# Single swaps in a minibinder against a glycogen debranching N-terminal domain-containing protein

The target is a glycogen debranching N-terminal domain-containing protein from Micrococcales, possibly one domain of it.

Target sequence: MTVQPGLHRQLCSVAAPTQLWLDPDGRLAGEVKPPGAGDSADPAGFTGLLHGDTRMLCRALVRVNGLEPEPATVEAEPGGVLHVRGLVRGIPGPTEDPAVELLQTWTVTPGVVRHTLQLRTSLDSLDVEIDVALAADFTDMAQIRLSRFRDPSAPVSADESTLRWQEGGKTLAVAAPGAVTPEGHLAWRG

Starting binder: DDVRWAAVLNGILTYQDDDGDLYINFDYEIVLDDDDDDDDDDFDERLEETVEALRRRLRDEDDARR

Predicted starting complex, target first:
């Protein structure tokens, strides 16, 4: 019995011409594997948010109080919805069992992608800071197929609740009520 | 909608369920455009409307849980 490796591990949500590709742990982390890692280099190592033939967003990584969630489950639902669950080790303290769960939900529609972040805890109270590290590289698919990736662009504008990147007539804008937007990040304090 | 309390402040929805678990919610949207025929002023207006729509959705979720 032969099992074909890797083909079903990557998560995808498509609402043409918009596509979201996450790695098997539910991360949007740019190139997951180095280009040229043998003949079996798997397209499933690719992550990104694409619109048309261009990857516009190459990174959307979440930290809670500076901590990266440990992956637990990743699920796809009908209608292009992806759920990513993780545990935040280090809250309430560095030596304790994790008391905080993060649920990320991605909803993809043409030209609009919603990313919802929900923390759940049995603690009586929680002082939390959420940070999403965003990066946009505007690399076209022809270059990605050749494993040629651009360095991420700097935002062209950033103010309270919004970020914008522009490159070659293309725009990626973020609307994030309540967030501050330092250096291509979204940051909330709750 | 069986919660002990709920509140929205600065785009953040927080509530506590009947079991005492605390939930803190943050939303954002990404808008993608590969057509530069749009006026920059029109795009800025769409973005501001998107921010306001997200705030309204959070208020509606808060109201539904009270």
């Amino acid at each position: 019995m032969t099992v074909q490796p890797g083909l079903h591990r990557q998560l995808c949500s498509v609402a043409a011409p918009t596509q979201l590709w996450l790695d098997p742990d539910g991360r949007l982390a740019g190139e997951v594997k180095p280009p040229g890692a043998g003949d079996s280099a798997d397209p499933a190592g690719f992550t990104g948010l694409l619109h048309g033939d261009t990857r516009m967003l190459c990174r959307a990584l979440v930290r809670v109080n500076g901590l990266e969630p440990e992956p637990a489950t990743v699920e796809a639902e009908p209608g292009g919805v992806l759920h990513v669950r993780g545990l935040v080790r280090g809250i309430p303290g560095p030596t304790e069992d994790p008391a905080v769960e993060l649920l990320q939900t991605w909803t993809v529609t043409p030209g609009v992608v919603r990313h919802t972040l929900q923390l759940r805890t049995s603690l009586d109270s929680l002082d939390v800071e959420i940070d999403v590290a965003l990066a946009a590289d505007f690399t076209d698919m022809a270059q990605i197929r050749l494993s040629r990736f651009r360095d991420p662009s700097a935002p062209v504008s950033a103010d309270e609740s919004t970020l914008r990147w522009q490159e070659g007539g293309k725009t990626l804008a973020v609307a994030a009520p309540g967030a501050v937007t330092p250096e291509g990040h979204l940051a909330w304090r709750g | 909608d069986d919660v002990r309390w709920a509140a929205v402040l600065n785009g953040i929805l927080t509530y506590q369920d009947d079991d005492g678990d605390l939930y803190i919610n943050f939303d954002y949207e990404i808008v993608l455009d590969d057509d530069d025929d749009d006026d920059d002023d029109d795009f800025d207006e769409r973005l501001e409307e998107t921010v306001e729509a997200l705030r309204r959705r959070l208020r509606d979720e808060d109201d539904a849980r009270r």

All structures and binding changes here come from a computational model, not from measurement.

## Variant 1: D33A

Were the starting binder to take on D33A, the predicted result would be essentially no change in binding. Binder Asp33, on the third strand, makes a backbone hydrogen bond to target Thr171, and alanine keeps it. The carboxylate appears dispensable, and the starting design remains the incumbent.

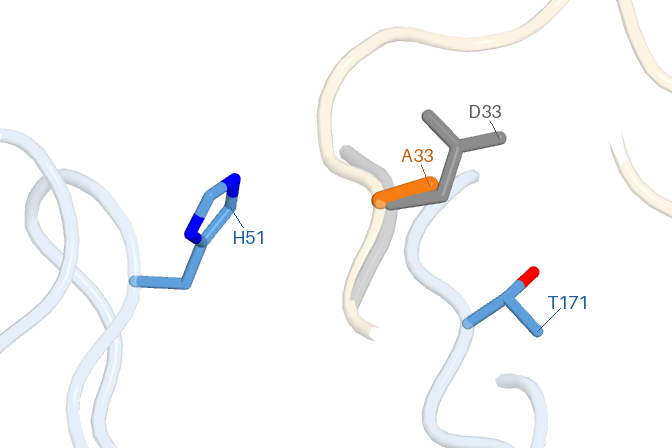
D33A beside target His51 and Thr171, with the old side chain gray, the new one orange and target residues blue. Dashes in these pictures mark polar contacts in a single prediction; the text follows the consensus of the predictions, so the two can differ.

## Variant 2: Y28K

The binder bearing Y28K is predicted to engage the target far less tightly than the incumbent does. Binder Tyr28, midway along the third strand, lies among target His115, Val132, Val174, Ala176, Leu186 and Trp188. Lysine still hydrogen-bonds to His115 but loses Val132 and Trp188, and contacts shift elsewhere along the strand. The likely cost is placing a charge in a largely hydrophobic pocket. The swap is dropped.

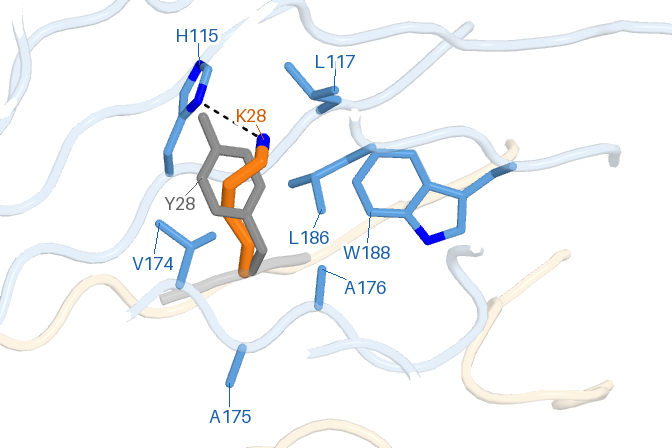
Y28K among target His115, Val174, Ala176, Leu186 and Trp188.

## Variant 3: D37E

D37E, when placed in the incumbent, leaves modelled binding about where it was. Binder Asp37 sits in a loop with no lasting target contact, and the longer glutamate finds none either. Aspartate stays.

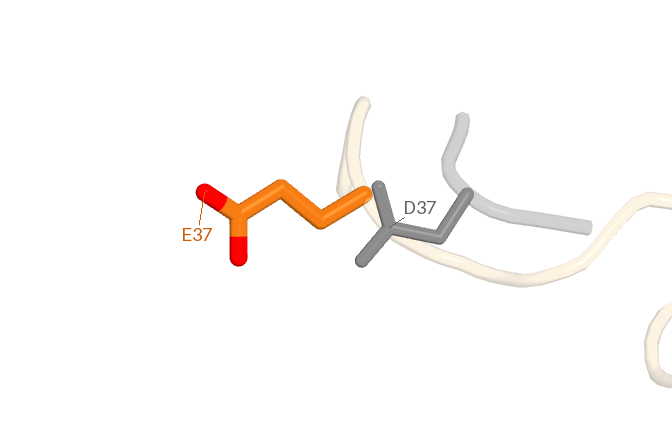
D37E, with no target residue near enough to draw.

## Variant 4: L32A

The computed interaction between the target and the L32A variant is largely unaffected. Binder Leu32, late in the third strand, rests against target Leu49, His51, Met56, Gly111 and Leu172. Alanine retains only the His51 contact and the backbone bond to Gly111. Binder Glu29 and Ile30 pick up contacts with target Val112 and Val174, respectively, which may offset the loss. Leucine stays.

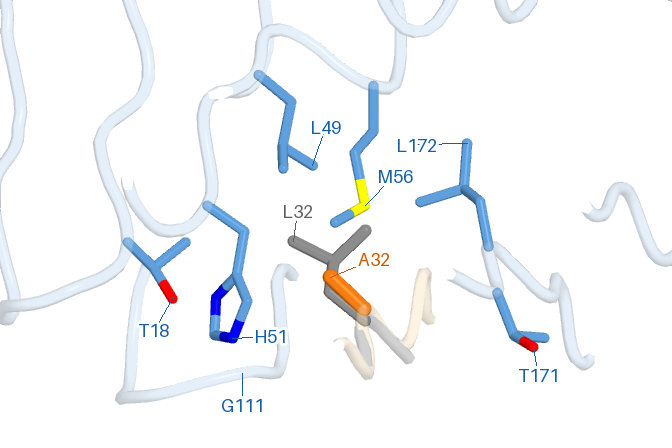
L32A with target Leu49, His51, Met56, Gly111 and Leu172.

## Variant 5: F26W

Were the binder to take on F26W, no real change in binding would be expected. Binder Phe26, on the third strand, pairs its backbone with target Leu117 and sets its ring against Leu117, Ile130 and Trp188. Tryptophan keeps all of this and also reaches target Leu119 and Val128, while binder Leu22 and Arg57 lose some packing. The larger ring brings no net gain and is not kept.

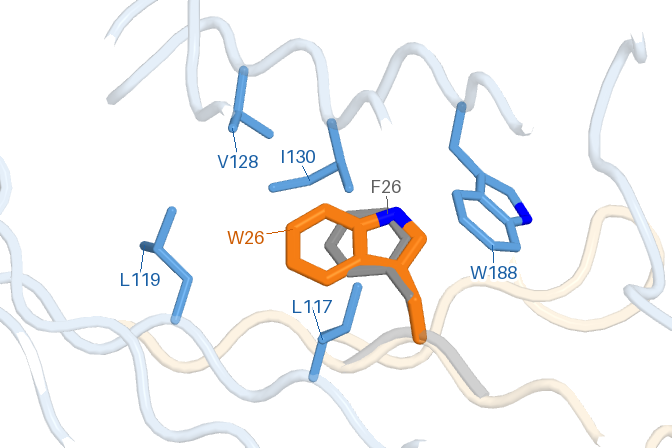
F26W among target Leu117, Leu119, Val128, Ile130 and Trp188.

## Variant 6: Y28I

The binder bearing Y28I is modelled to hold the target about as tightly as the incumbent does. Isoleucine keeps the backbone bond to target His115 and touches His115, Leu186 and Trp188. It gives up the side-chain hydrogen bond and target Val132, Val174 and Ala176, though binder Ile30 now reaches Val174. Set beside lysine, this suggests that hydrophobic character matters more than filling the whole pocket. Tyrosine stays.

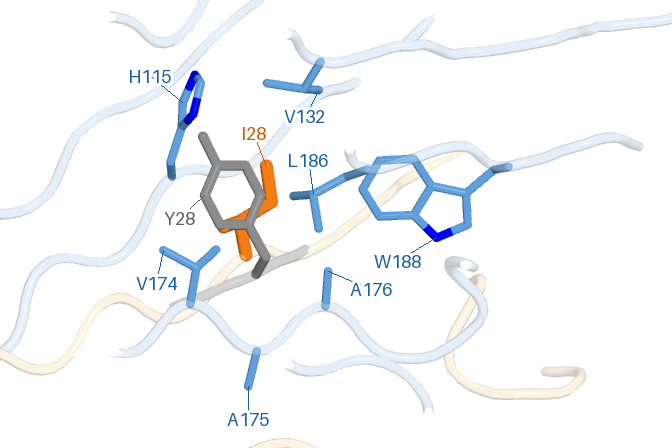
Y28I with target His115, Val132, Val174, Leu186 and Trp188.

## Variant 7: L47I

Placing L47I in the incumbent leaves predicted binding much as it was. Binder Leu47, on the helix, lies over target Thr162, Ala173 and Ala175. Isoleucine, which branches closer to the backbone, loses Ala175 but keeps the others, and that seems sufficient. The incumbent stands.

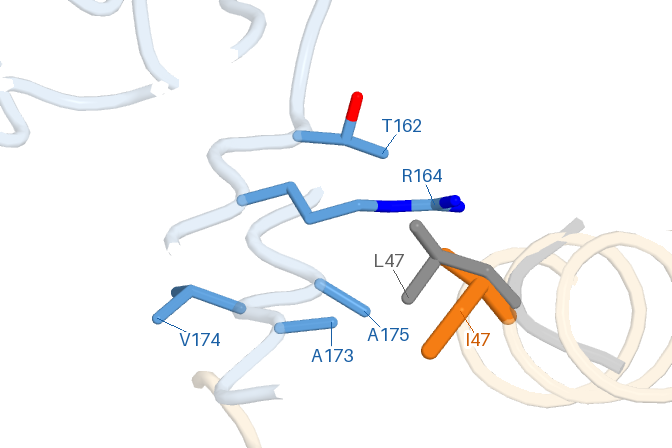
L47I beside target Thr162, Ala173 and Ala175.

## Variant 8: Y28F

The modelled interaction between the target and the Y28F variant is essentially unaffected. Removing the hydroxyl from binder Tyr28 removes its side-chain hydrogen bond to target His115, while the backbone bond and all the ring's packing persist. Lysine keeps such a side-chain bond and fares badly, whereas phenylalanine and isoleucine manage without it, so it probably contributes little. Tyrosine is retained.

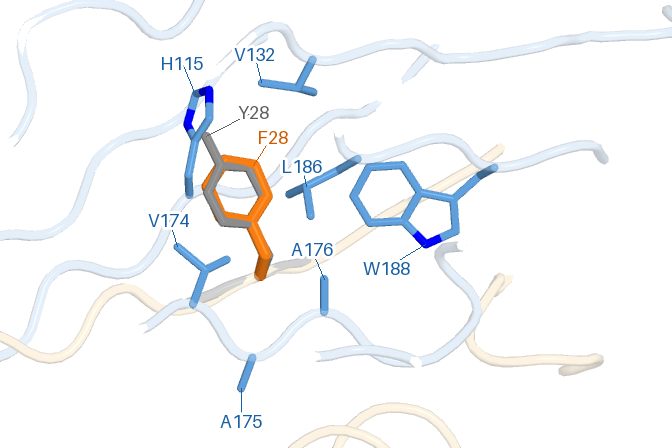
Y28F among target His115, Val132, Val174, Ala176, Leu186 and Trp188.

## Variant 9: V31L

Were the binder to take on V31L, the predicted result would be an improvement in binding. Binder Val31, on the third strand, meets the target only through a backbone hydrogen bond to Ala173. Leucine preserves that bond and extends to target Val112. The added reach plausibly lets it cover a nonpolar patch that valine misses. V31L is carried forward in the new incumbent.

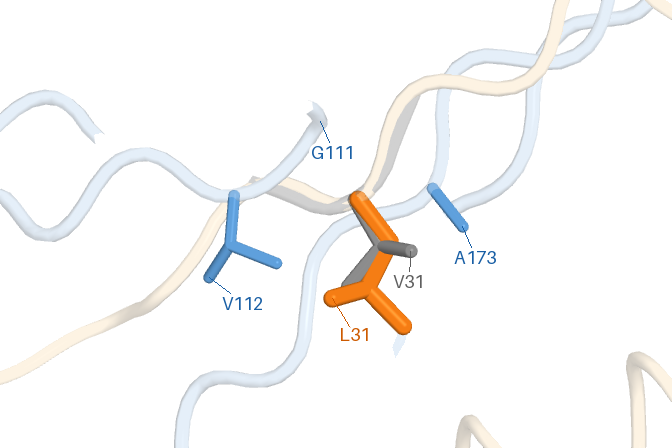
V31L with target Gly111, Val112 and Ala173.

## Variant 10: D21E

The binder bearing D21E is expected to engage the target about as tightly as the incumbent does. Binder Asp21, early in the third strand, forms a salt bridge with target Arg120. Glutamate maintains it and adds a contact with target Ser122. Either acid appears to serve, and aspartate stays.

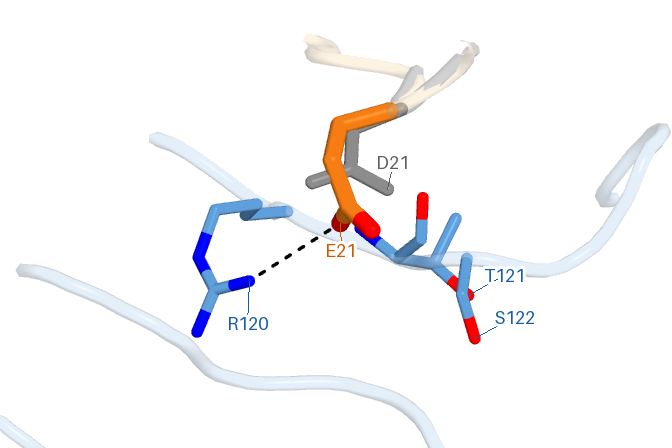
D21E beside target Arg120, Thr121 and Ser122.

## Variant 11: D33E

D33E, introduced into the incumbent, leaves computed binding about where it was. The backbone bond from binder position 33 to target Thr171 persists. As with alanine here, binder Asp35 gains a backbone bond to target Gly169 without evident benefit. The position seems to work through its main chain, and the swap is set aside.

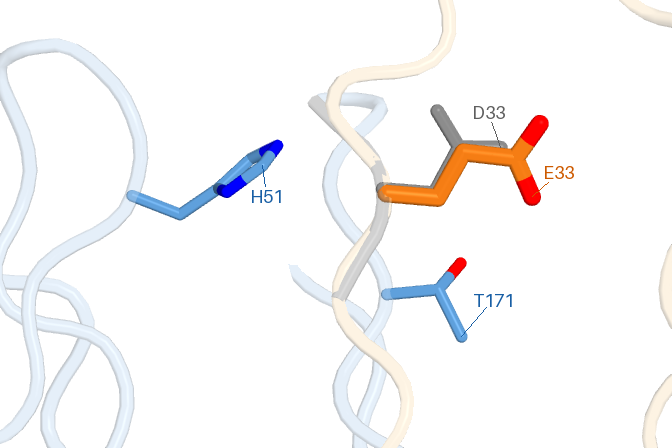
D33E near target His51 and Thr171.

## Variant 12: L31R

The predicted interaction between the target and the L31R variant suffers. Like binder Leu31, arginine touches target Val112 and bonds to the backbone of target Ala173. Nearby, binder Glu29 gains contact with Val112 and binder Asp27 loses its packing against target Thr116. These contacts do not clearly explain the loss, though a charged group may suit the nonpolar surroundings less well than leucine. Leucine stays.

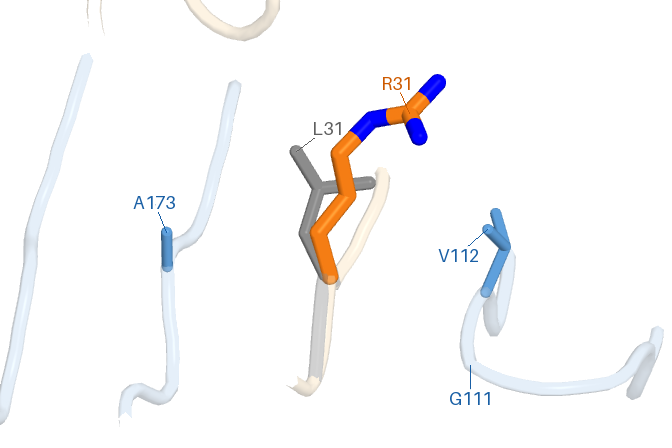
L31R with target Gly111, Val112 and Ala173.

## Variant 13: D37K

Were the incumbent to take on D37K, modelled binding would stay about the same. The swap reverses the charge at binder loop position 37, but neither side chain settles against the target, which probably explains the indifference. It is not adopted.

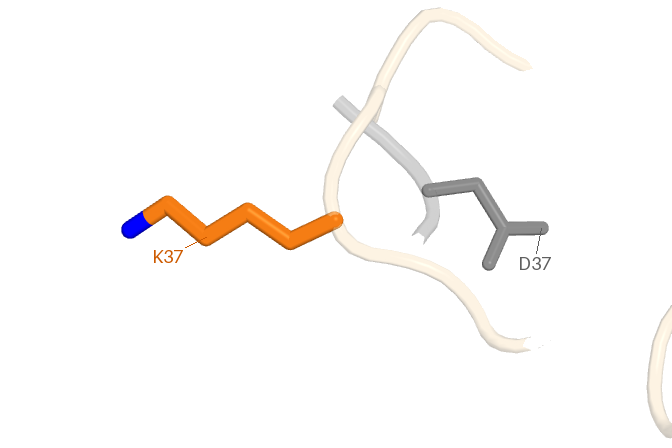
D37K, with no target residue close enough to show.

## Variant 14: D27W

The binder bearing D27W is computed to bind about as tightly as the incumbent. Binder Asp27, on the third strand, both touches and hydrogen-bonds to target Thr116. Tryptophan keeps the contact, loses the bond and finds no new partner. Side chains alternate faces along a strand, so this one probably points away from the pocket holding binder Tyr28. Aspartate stays.

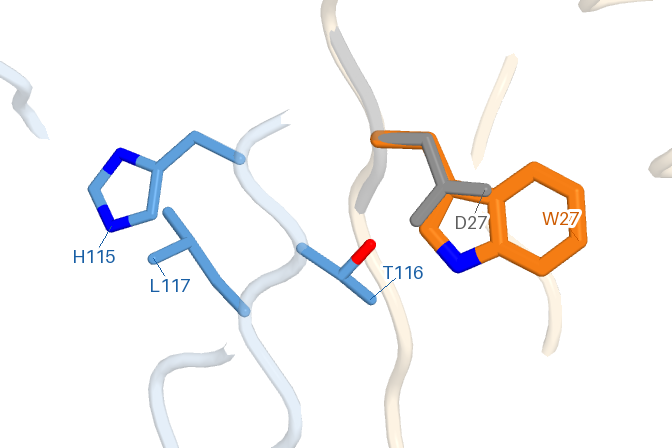
D27W beside target His115, Thr116 and Leu117.

## Variant 15: F26T

F26T, when placed in the incumbent, favorably shifts predicted binding. Threonine keeps binder Phe26's backbone bond to target Leu117 and its packing against Leu117 and Trp188. It loses target Ile130 but adds a hydrogen bond to Trp188. Binder Ile12, Ile24 and Asp27 gain contacts with target Arg189, Leu119 and Arg114, respectively, while binder Tyr15 loses its hydrogen bond to target Gln118.

The gain may come from the new hydrogen bond, from threonine's preference for strands, or from neighbors settling around a smaller side chain. This variant cannot separate them. F26T joins V31L in the incumbent.

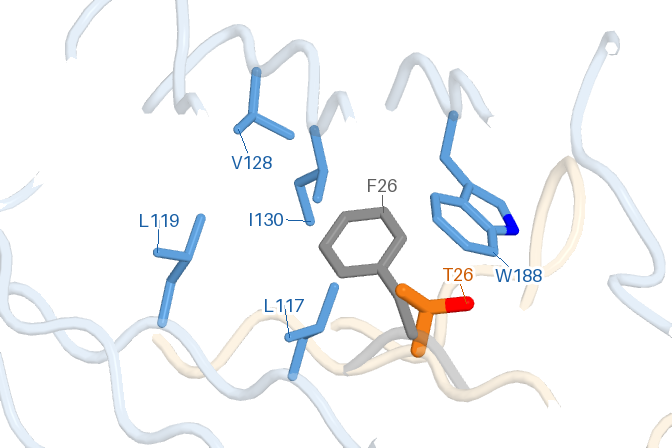
F26T among target Leu117, Leu119, Ile130 and Trp188.

## Variant 16: D37E

With binder Thr26 and Leu31 in place, the computed interaction between the target and the D37E variant is essentially unaffected. Neither acid at this loop position makes a stable target contact, just as in the starting design. The incumbent stands.

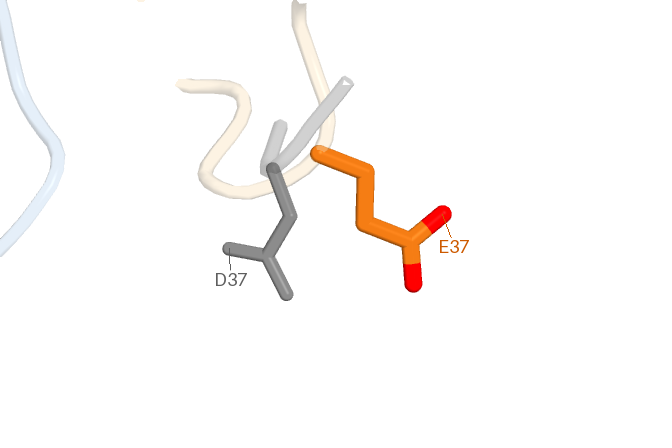
D37E, with no target residue within drawing range.

## Variant 17: L32A

Were the present incumbent to take on L32A, the expected result would be no appreciable change in binding. Alanine again sheds target Leu49, Met56 and Leu172 while keeping His51 and the backbone bond to Gly111. Binder Glu29, Ile30 and Phe43 gain contacts with target Val112, Val174 and Arg164, respectively, perhaps compensating. Leucine stays, though it appears replaceable in both backgrounds.

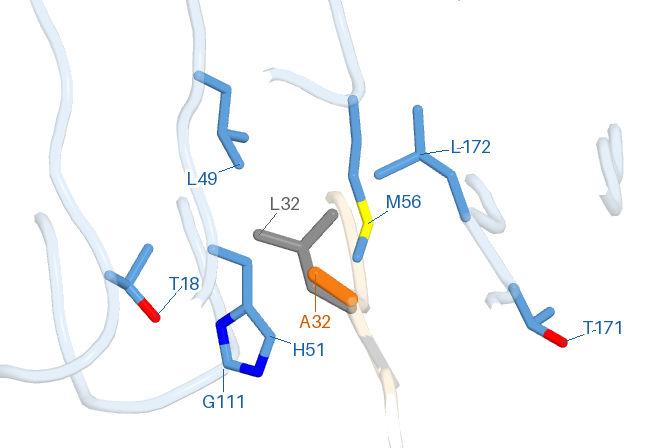
L32A beside target Leu49, His51, Met56, Gly111 and Leu172.

## Variant 18: D35S

The binder bearing D35S is predicted to engage the target about as tightly as the incumbent does. Binder Asp35, in the loop after the third strand, only grazes target Gly169, and serine does the same. Binder Phe43 gains a contact with target Arg164 to no evident effect. The swap is not kept.

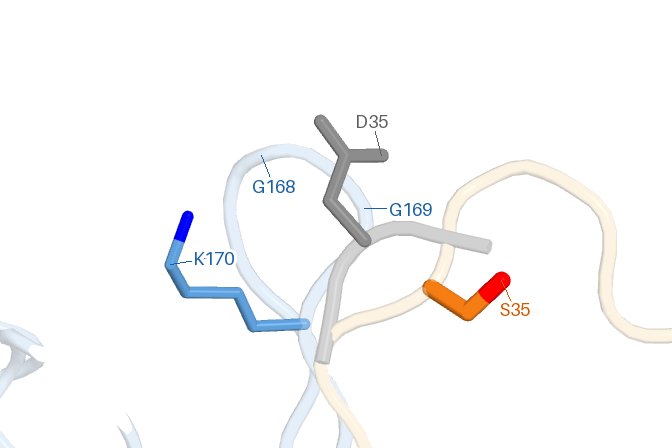
D35S near target Gly168, Gly169 and Lys170.

## The resulting design

The best design carries V31L and F26T. It is predicted to bind far better than the start, and its interface is modelled with confidence.

Final binder: DDVRWAAVLNGILTYQDDDGDLYINTDYEILLDDDDDDDDDDFDERLEETVEALRRRLRDEDDARR

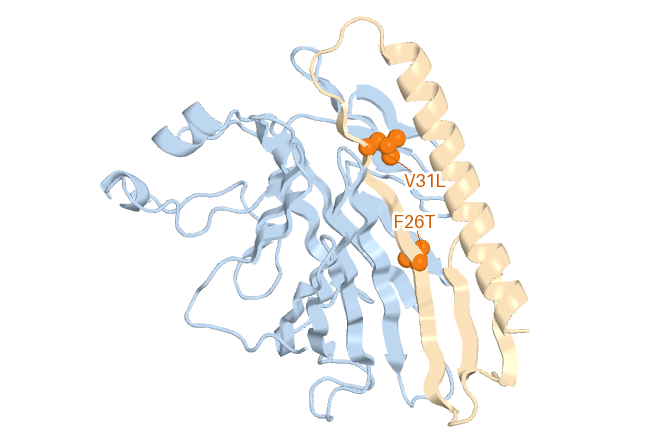
The final complex, with the target pale blue, the binder pale orange and the side chains changed by F26T and V31L as orange spheres.

## What this target wants from a binder

The predictions favor a long binder strand that pairs with target strands on both sides. Binder positions 22, 24, 26, 28, 30 and 32 make backbone bonds along the target stretch from Thr121 to Gly111, while positions 29, 31 and 33 bond to target Ala175, Ala173 and Thr171. The binder's helix adds nonpolar cover from target Thr171 to Pro177 through residues including Phe43, Leu47, Val51 and Leu54. Binder acids at 21, 29, 34 and 44 pair with target Arg120, Arg114, Lys170 and Arg164, although no swap tests removing those charges.

At binder position 28, the predictions favor a hydrophobic side chain, with tyrosine, phenylalanine and isoleucine all serving. At 26 they favor a small threonine that can hydrogen-bond to target Trp188 over an aromatic ring. At 31 they favor leucine over valine or arginine, though its contact with target Val112 does not persist in the final model, so the reason remains uncertain.

The swaps to avoid are lysine at binder position 28 above all, and arginine at 31, both of which bring positive charge to nonpolar target residues. Extra bulk at 26 or 27 offers no predicted gain, and the swaps tried at 21, 32, 33, 35, 37 and 47 make little difference. Matching a side chain's chemistry to its surroundings appears to matter more here than how many target residues it touches.